Interviewer: The target is a periplasmic protein from Photobacterium: MFKKLLPILALSLIATSQANAASGNTDQRIRELEYQIRLLTQRVDSLESELERKHDNDRHDQMYQCQMSVFGQRYKGRSSSRGKAITKVVNQCSSDHDDMFCRPEAVSCKTY

The starting minibinder is: NTKELVKMIKKRLKESKKKAKKISKKAKSSGSSSSADKEMAEEIFAISDIVEELAEEVSDKKIKKKLLKLGIRLYIIADDVLN

Predicted complex (target, then binder):
């Protein structure tokens, strides 16, 4: 419960030497980015849940078939949800290639 | 510039929370969500663009990969809202 007094003093001594160092700025930026990524992830999770609830309530007669080609390989996904069908295609692509090549904007979809 | 992109993301997230509350309130009262869906999708596309721009600026591979995946998820959400 009361274990934090000695580490705090050690950190203050280190901080004086790092005030001018680029690595000190890099640590602060990394911690801030990790915090923002956590907040953004929570927001994305919330949006995905809201969309899933909305689709469940509205209707369900459509099927989407989506596909993309990357480096000559074709990836396909099907779902009653457009977003899920696209996600399946992108995930299949990402299992073979770097995420930067697996662009959701390059996915095309048809309805049945 | 990483610091500027982080500031833009923070600002957009605050605006997105406010917009989402207004959109949810509007959709409940009117029963129509078409205009609300467009406003939400535009904001989400903007956040996705900034997140991917930030991923390009970041040198840490773990953080870059997380940001790119989040940008992709945001794009798919916004696209699904419109279509």
């Amino acid at each position: 419960m009361f274990k934090k007094l000695l580490p705090i003093l050690a950190l203050s001594l280190i901080a004086t030497s790092q005030a001018n160092a680029a690595s000190g700025n890099t640590d602060q930026r990394i911690r801030e980015l990790e915090y923002q990524i956590r907040l953004l992830t929570q927001r994305v999770d919330s949006l995905e849940s809201e969309l899933e609830r909305k689709h469940d309530n509205d209707r369900h007669d459509q099927m989407y078939q989506c596909q993309m080609s990357v480096f000559g390989q074709r990836y396909k996904g099907r779902s009653s949800s457009r977003g899920k069908a696209i996600t399946k295609v992108v995930n299949q692509c990402s299992s073979d290639h770097d995420d930067m090549f697996c662009r959701p904007e390059a996915v095309s979809c048809k309805t049945y | 510039n990483t610091k500027e992109l982080v500031k833009m993301i923070k600002k957009r997230l605050k605006e997105s929370k406010k917009k989402a509350k207004k959109i949810s309130k509007k959709a409940k009262s009117s029963g129509s969500s078409s205009s609300a869906d467009k406003e939400m999708a535009e904001e989400i596309f903007a956040i996705s663009d900034i997140v991917e721009e930030l991923a390009e600026e970041v040198s840490d591979k773990k953080i870059k990969k997380k940001l790119l995946k989040l940008g992709i998820r945001l794009y798919i959400i916004a696209d699904d809202v419109l279509n």

Designer: All structures and binding outcomes here are computer predictions, not measurements.

Interviewer: Binder Ser16, in helix 1, and Ser33, in a loop, make no consistent target contact. Is Ser16Tyr+Ser33Tyr likely to strengthen binding?

Designer: No, predicted binding weakens greatly, and no reliable complex emerges. The bulky rings may crowd their surroundings.

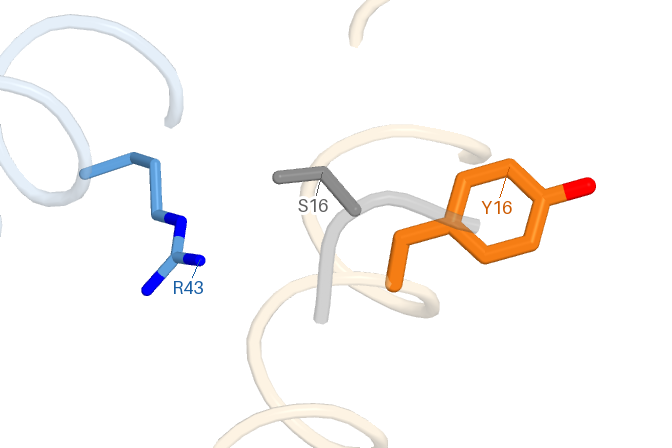
Binder Ser16Tyr overlaid on the baseline pose near target Arg43, with the old side chain gray, the new orange and target residues blue. These views use one predicted model apiece and draw its polar contacts as dashes; the description keeps to bonds found in a majority of the models.

Interviewer: In helix 3, Leu70 meets target Leu40, Thr41 and Val44, while Arg73 touches target Val44 and salt-bridges Asp45 and Glu48. Is Leu70Phe+Arg73Ala tolerated?

Designer: No, much predicted affinity is lost. Placement becomes uncertain, plausibly because alanine cannot form those bridges or phenylalanine fits poorly.

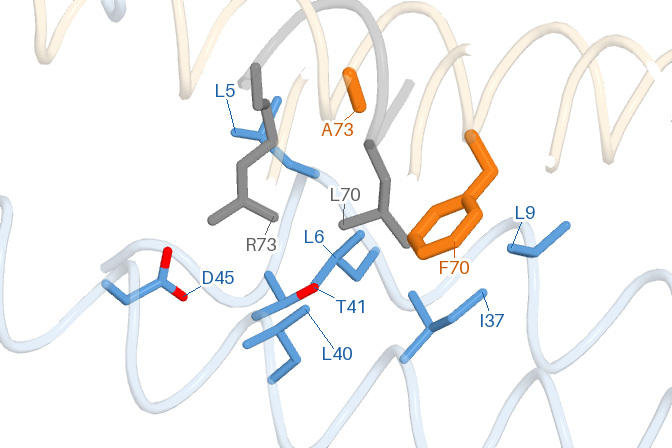
Leu70Phe+Arg73Ala near target Ile37, Leu40, Thr41 and Asp45.

Interviewer: Lys65 grazes target Asp99, and Leu74 rests against target Val44. How does Lys65Met+Leu74Lys change affinity?

Designer: Predicted affinity falls sharply, with no dependable arrangement. Putting charge beside a hydrophobic valine is a possible cause.

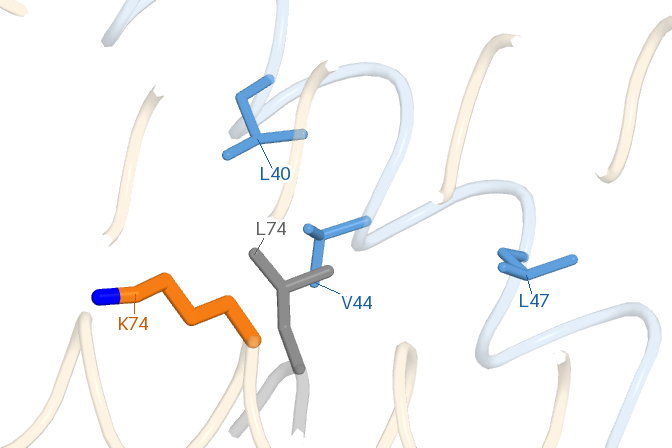
Leu74Lys near target Leu40, Val44 and Leu47.

Interviewer: Leu68 contacts target Asp99 and Met100, and binder Arg73 holds its salt bridges. How does Leu68Lys+Arg73Tyr rank against the baseline?

Designer: The baseline is predicted to bind far more strongly. The mutant docks unreliably, perhaps from losing both hydrophobic contact and charge pairing.

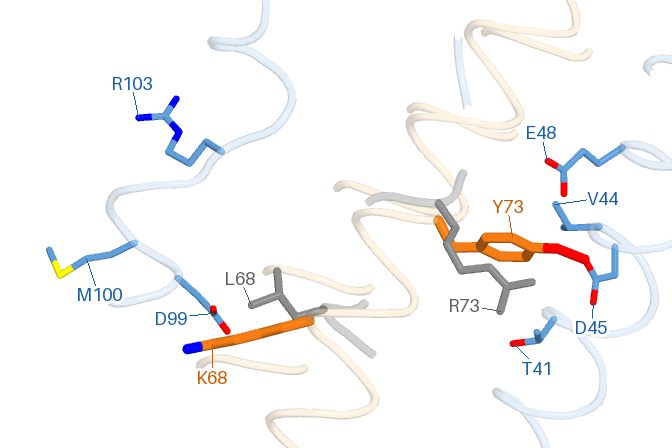
Leu68Lys+Arg73Tyr near target Asp45, Glu48, Asp99 and Met100.

Interviewer: Ile72 and Tyr75 both touch target Pro104, the tyrosine also reaching Glu105. Is Ile72Leu+Tyr75Phe likely to strengthen binding?

Designer: No, modelled binding is far weaker, without a convincing complex. Though both changes are conservative, isoleucine's branching or tyrosine's hydroxyl may matter.

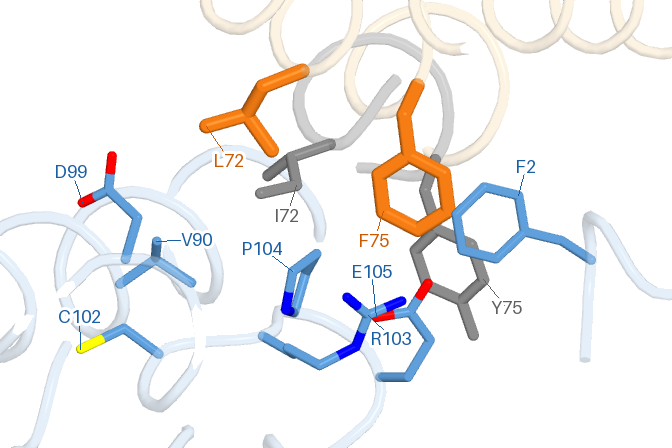
Ile72Leu+Tyr75Phe near target Arg103, Pro104 and Glu105.

Interviewer: Is Ile72Gln+Leu74Val tolerated, given that the original residues lie against target Pro104 and Val44, respectively?

Designer: No, predicted affinity drops. Glutamine keeps the proline contact and hydrogen-bonds to the backbone of target Asp99 and Cys102, but valine scarcely reaches Val44, and binder Asp80 loses contact with target Gly83. The new bonds apparently cannot offset poorer packing.

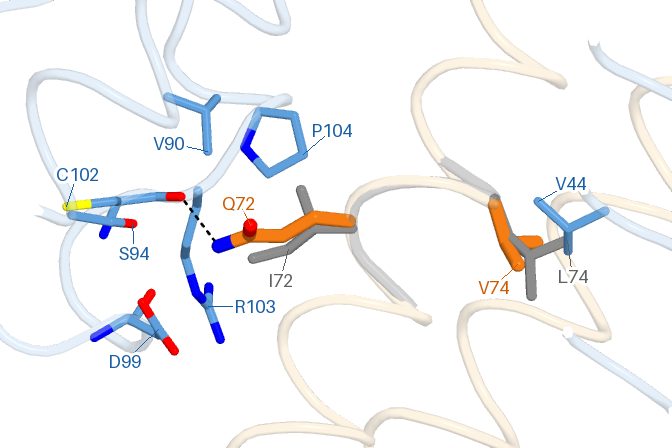
Ile72Gln+Leu74Val near target Val44, Asp99, Cys102 and Pro104.

Interviewer: Leu74 covers target Val44, and Asp80 meets target Leu51 and Gly83. What does Leu74Glu+Asp80Asn do?

Designer: Predicted affinity falls steeply, and the binder's position is unresolved. Burying glutamate against valine could be costly, though asparagine may contribute.

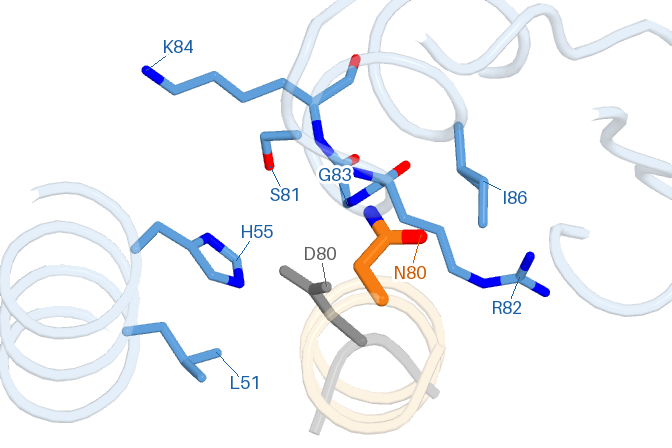
Asp80Asn overlaid on the baseline pose near target Leu51, His55 and Gly83.

Interviewer: Arg12, in helix 1, has no lasting target contact, while Leu67, in helix 3, touches target Ile37. Which binds more strongly, Arg12Ile+Leu67Phe or the baseline?

Designer: The mutant is predicted stronger and becomes the baseline. Phe67 spans target Leu33 and Ile37, and Ile12 brushes target Leu40. The binder shifts, so Thr2 hydrogen-bonds to target Arg29 and Val6 meets target Gln36. Better coverage of this hydrophobic helix face probably helps, though neither mutation is isolated.

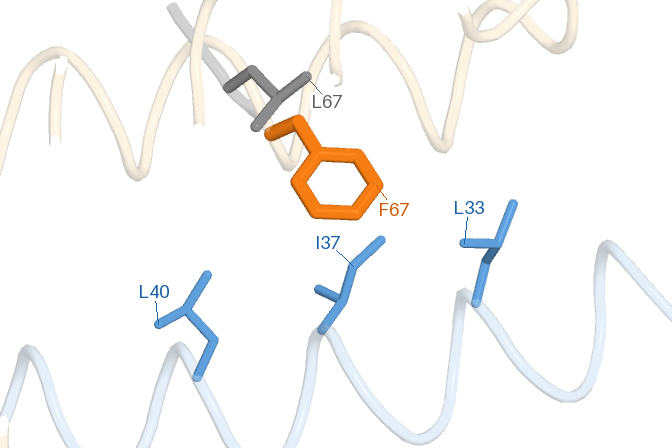
Leu67Phe near target Leu33, Ile37 and Leu40.

Interviewer: Ile63 now contacts target Ile30, Leu33, Glu34 and Ile37; Ile76 contacts target Gly83, Ile86, Thr87 and Pro104. Is Ile63Leu+Ile76Leu likely to strengthen binding?

Designer: No, predicted binding is much weaker, with no trustworthy placement. Hydrophobicity is preserved, suggesting that shape matters at one or both sites.

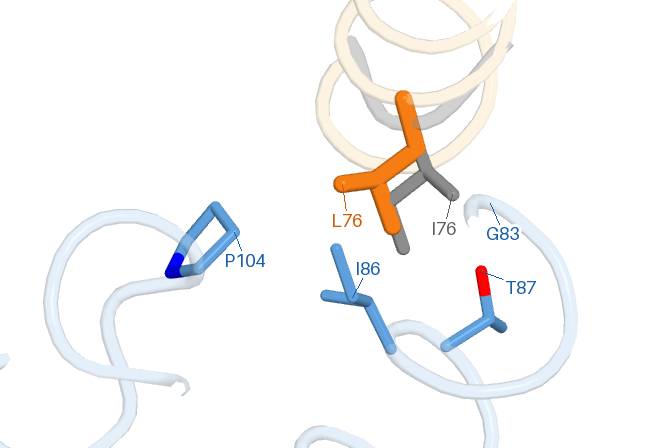
Ile76Leu near target Gly83, Ile86, Thr87 and Pro104.

Interviewer: Glu4 lacks a regular target partner, whereas Leu70 sits on target Leu40, Thr41 and Val44. Is Glu4Arg+Leu70Pro tolerated?

Designer: No, computed affinity collapses, and the complex is uncertain. Proline probably disrupts helix 3.

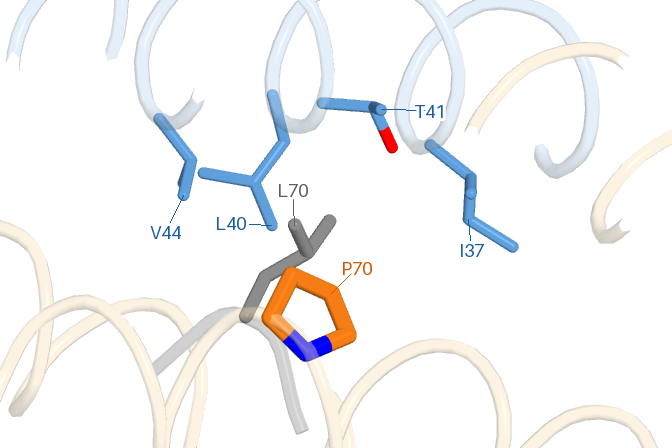
Leu70Pro near target Leu40, Thr41 and Val44.

Interviewer: Lys69 salt-bridges target Asp99. How does Glu4Met+Lys69Tyr, which also replaces that unengaged glutamate, change affinity?

Designer: Predicted affinity falls greatly. Met4 stays unengaged, and Tyr69 only skims target Asn91. Binder Thr2 loses its hydrogen bond, and Lys17 approaches the similarly charged target Arg43. The lost bridge and added repulsion could explain it.

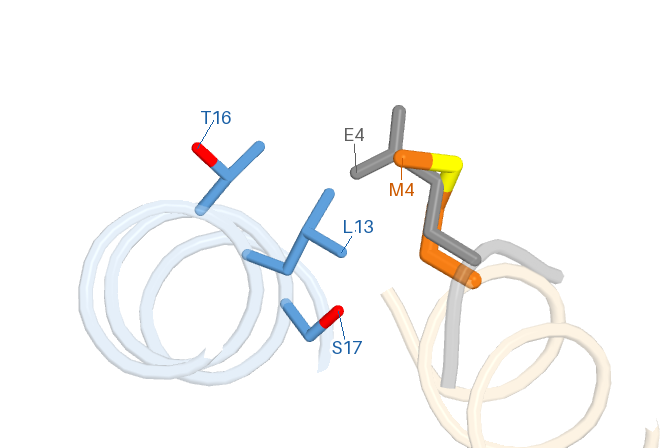
Glu4Met near target Leu13, Thr16 and Ser17.

Interviewer: Asp80 touches target Leu51 and hydrogen-bonds to His55 and the Gly83 backbone. How does Lys69Asn+Asp80His rank, with the bridging lysine also replaced?

Designer: The baseline is predicted far stronger. In a shifted pose, Asn69 has no stable partner and His80 keeps only target Leu51. Losing polar links at both sites probably hurts.

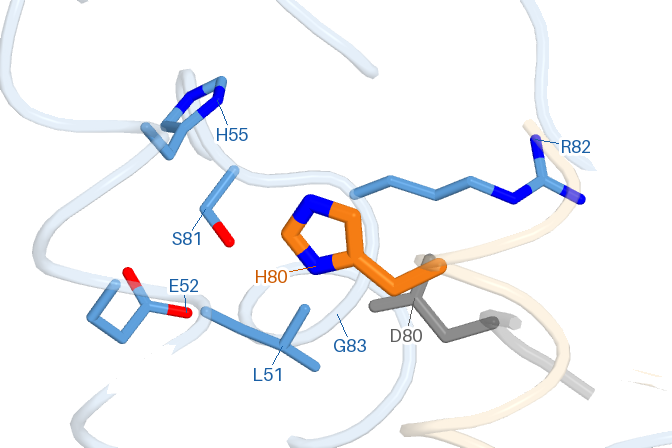
Asp80His near target Leu51, His55 and Gly83.

Interviewer: Glu53, in helix 2, grazes target Leu11, and Leu70 occupies the patch around target Val44. Is Glu53Tyr+Leu70His likely to strengthen binding?

Designer: No, it is expected to weaken binding severely, and no clear docking emerges. Every mutant replacing Leu70 fares badly, suggesting an aliphatic preference, although each carries another mutation.

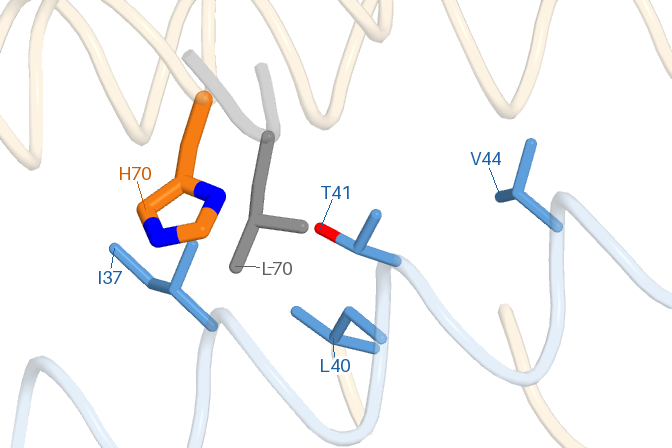
Leu70His near target Leu40, Thr41 and Val44.

Interviewer: Terminal Asn1 brushes target Ser17, and Tyr75 lies against target Pro104 and Glu105. Is Asn1Ser+Tyr75Trp tolerated?

Designer: Yes, predicted affinity is about unchanged, and the baseline stays. Both replacements keep those contacts, so tryptophan seems able to supply a similar aromatic face.

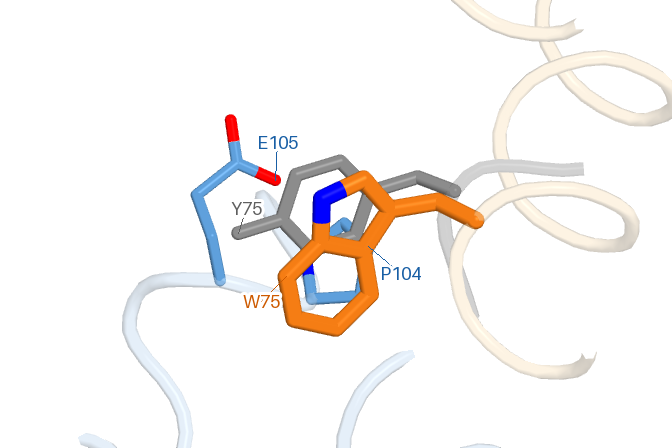
Tyr75Trp near target Pro104 and Glu105.

Interviewer: Ala20, in helix 1, touches target Leu47, and Lys65 lightly contacts target Asp99. What does Ala20Asp+Lys65His do?

Designer: Predicted affinity holds roughly steady, so neither is kept. Asp20 retains its contact and salt-bridges target Arg43, but nears target Glu50, so attraction and repulsion may cancel. His65 remains marginal.

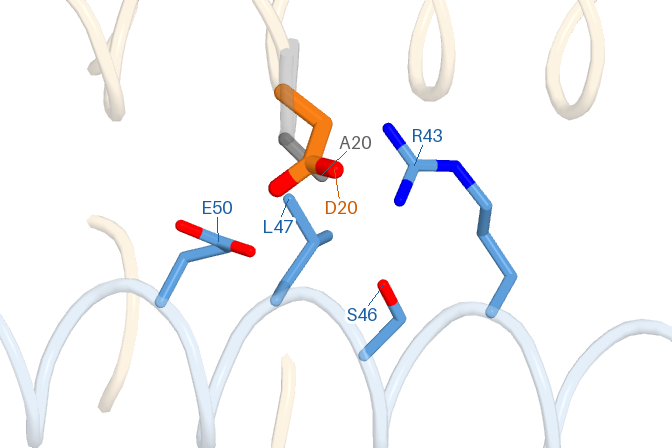
Ala20Asp near target Arg43, Leu47 and Glu50.

Interviewer: Leu74 meets target Val44, and Ile76 nestles among target Gly83, Ile86, Thr87 and Pro104. How does Leu74Ala+Ile76Glu rank?

Designer: Predictions strongly favor the baseline. The mutant finds no convincing fit, plausibly because alanine leaves a gap and glutamate brings charge into a largely nonpolar pocket.

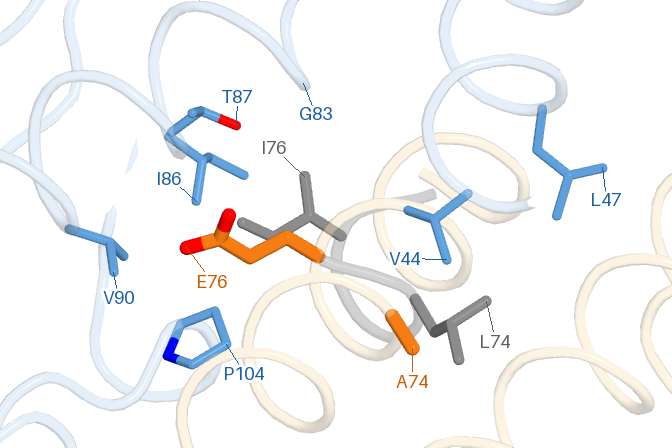
Leu74Ala+Ile76Glu overlaid on the baseline pose near target Val44, Ile86 and Pro104.

Interviewer: Late in helix 3, Asp79 salt-bridges target Arg82, and Asp80 contacts target Leu51, His55 and Gly83. Is Asp79Ser+Asp80Ser likely to strengthen binding?

Designer: Yes, predicted binding improves, making this the baseline. Both serines hydrogen-bond to target Arg82, and Ser80 retains target Leu51 and the Gly83 backbone bond. The pose moves: binder Lys10 salt-bridges target Glu32, and Thr2 and Val6 reach target Leu33, though some contacts disappear, including Thr2's hydrogen bond. Smaller polar side chains may let the binder seat better.

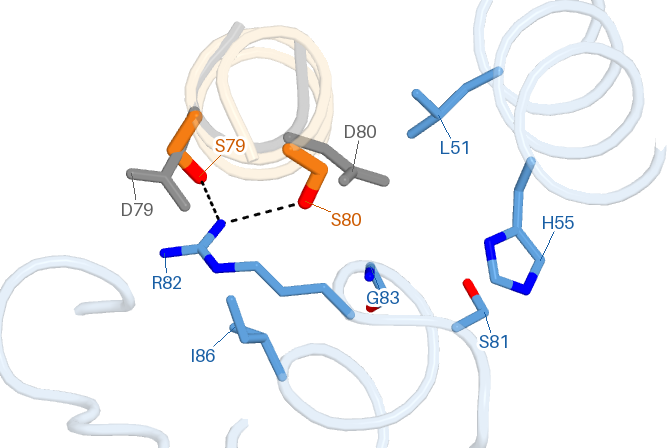
Asp79Ser+Asp80Ser near target Leu51, His55, Arg82 and Gly83.

Interviewer: Met8, in helix 1, has no persistent target contact, and Tyr75 still meets target Pro104 and Glu105. Is Met8Ala+Tyr75Trp tolerated?

Designer: No, predicted affinity drops sharply. Ala8 stays unengaged and Trp75 keeps its partners, but hydrogen bonds from binder Ser80 to target Arg82 and binder Asn83 to target Tyr64 vanish. Contacts at the mutated sites don't explain this. Since tryptophan is tolerated earlier, Met8 may support the fold, or the shifted pose may suit tryptophan less.

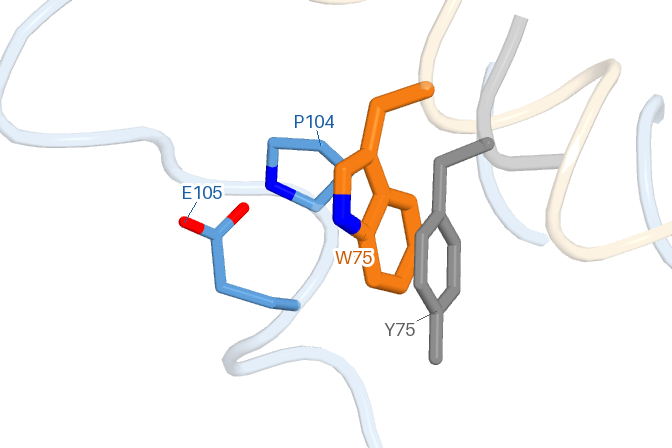
Tyr75Trp beside target Pro104 and Glu105.

Interviewer: Which design is best overall?

Designer: The one carrying Arg12Ile+Leu67Phe+Asp79Ser+Asp80Ser, predicted to bind far better than the start: NTKELVKMIKKILKESKKKAKKISKKAKSSGSSSSADKEMAEEIFAISDIVEELAEEVSDKKIKKKFLKLGIRLYIIASSVLN

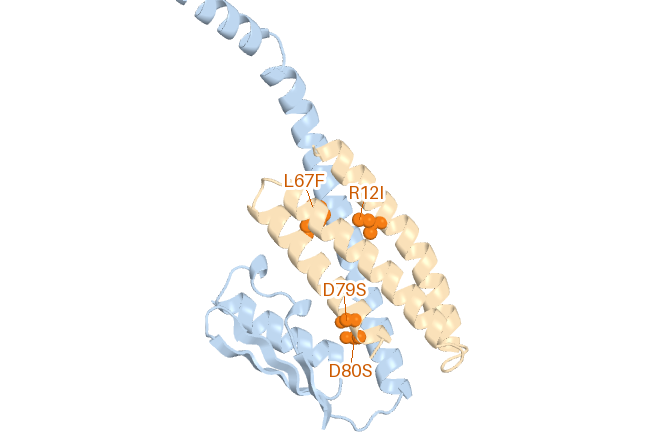
The final complex, with the target pale blue, the binder pale orange and the mutated side chains as orange spheres.

Interviewer: What does this target want from a binder?

Designer: The predictions favor a closely fitted, hydrophobic helix 3. Binder Phe67, Leu70, Leu74 and Ile77 follow the target helix from Ile37 to Glu48, while binder Ile72, Ile76 and aromatic Tyr75 gather around target Pro104. Positive side chains suit positions 69 and 73, the first facing target Asp99 and the second Asp45 and Glu48. Small hydrogen-bonding residues suit 79 and 80, beside target Arg82, and helix 1 adds contacts from target Arg29 to Arg43.

Because the mutations come in pairs, individual preferences remain inferences. Still, the predictions argue against charge or lost bulk at 74, charge at 76, rings or proline at 70, and removing the positive charges at 69 and 73. Even exchanging an interface isoleucine for leucine deserves caution.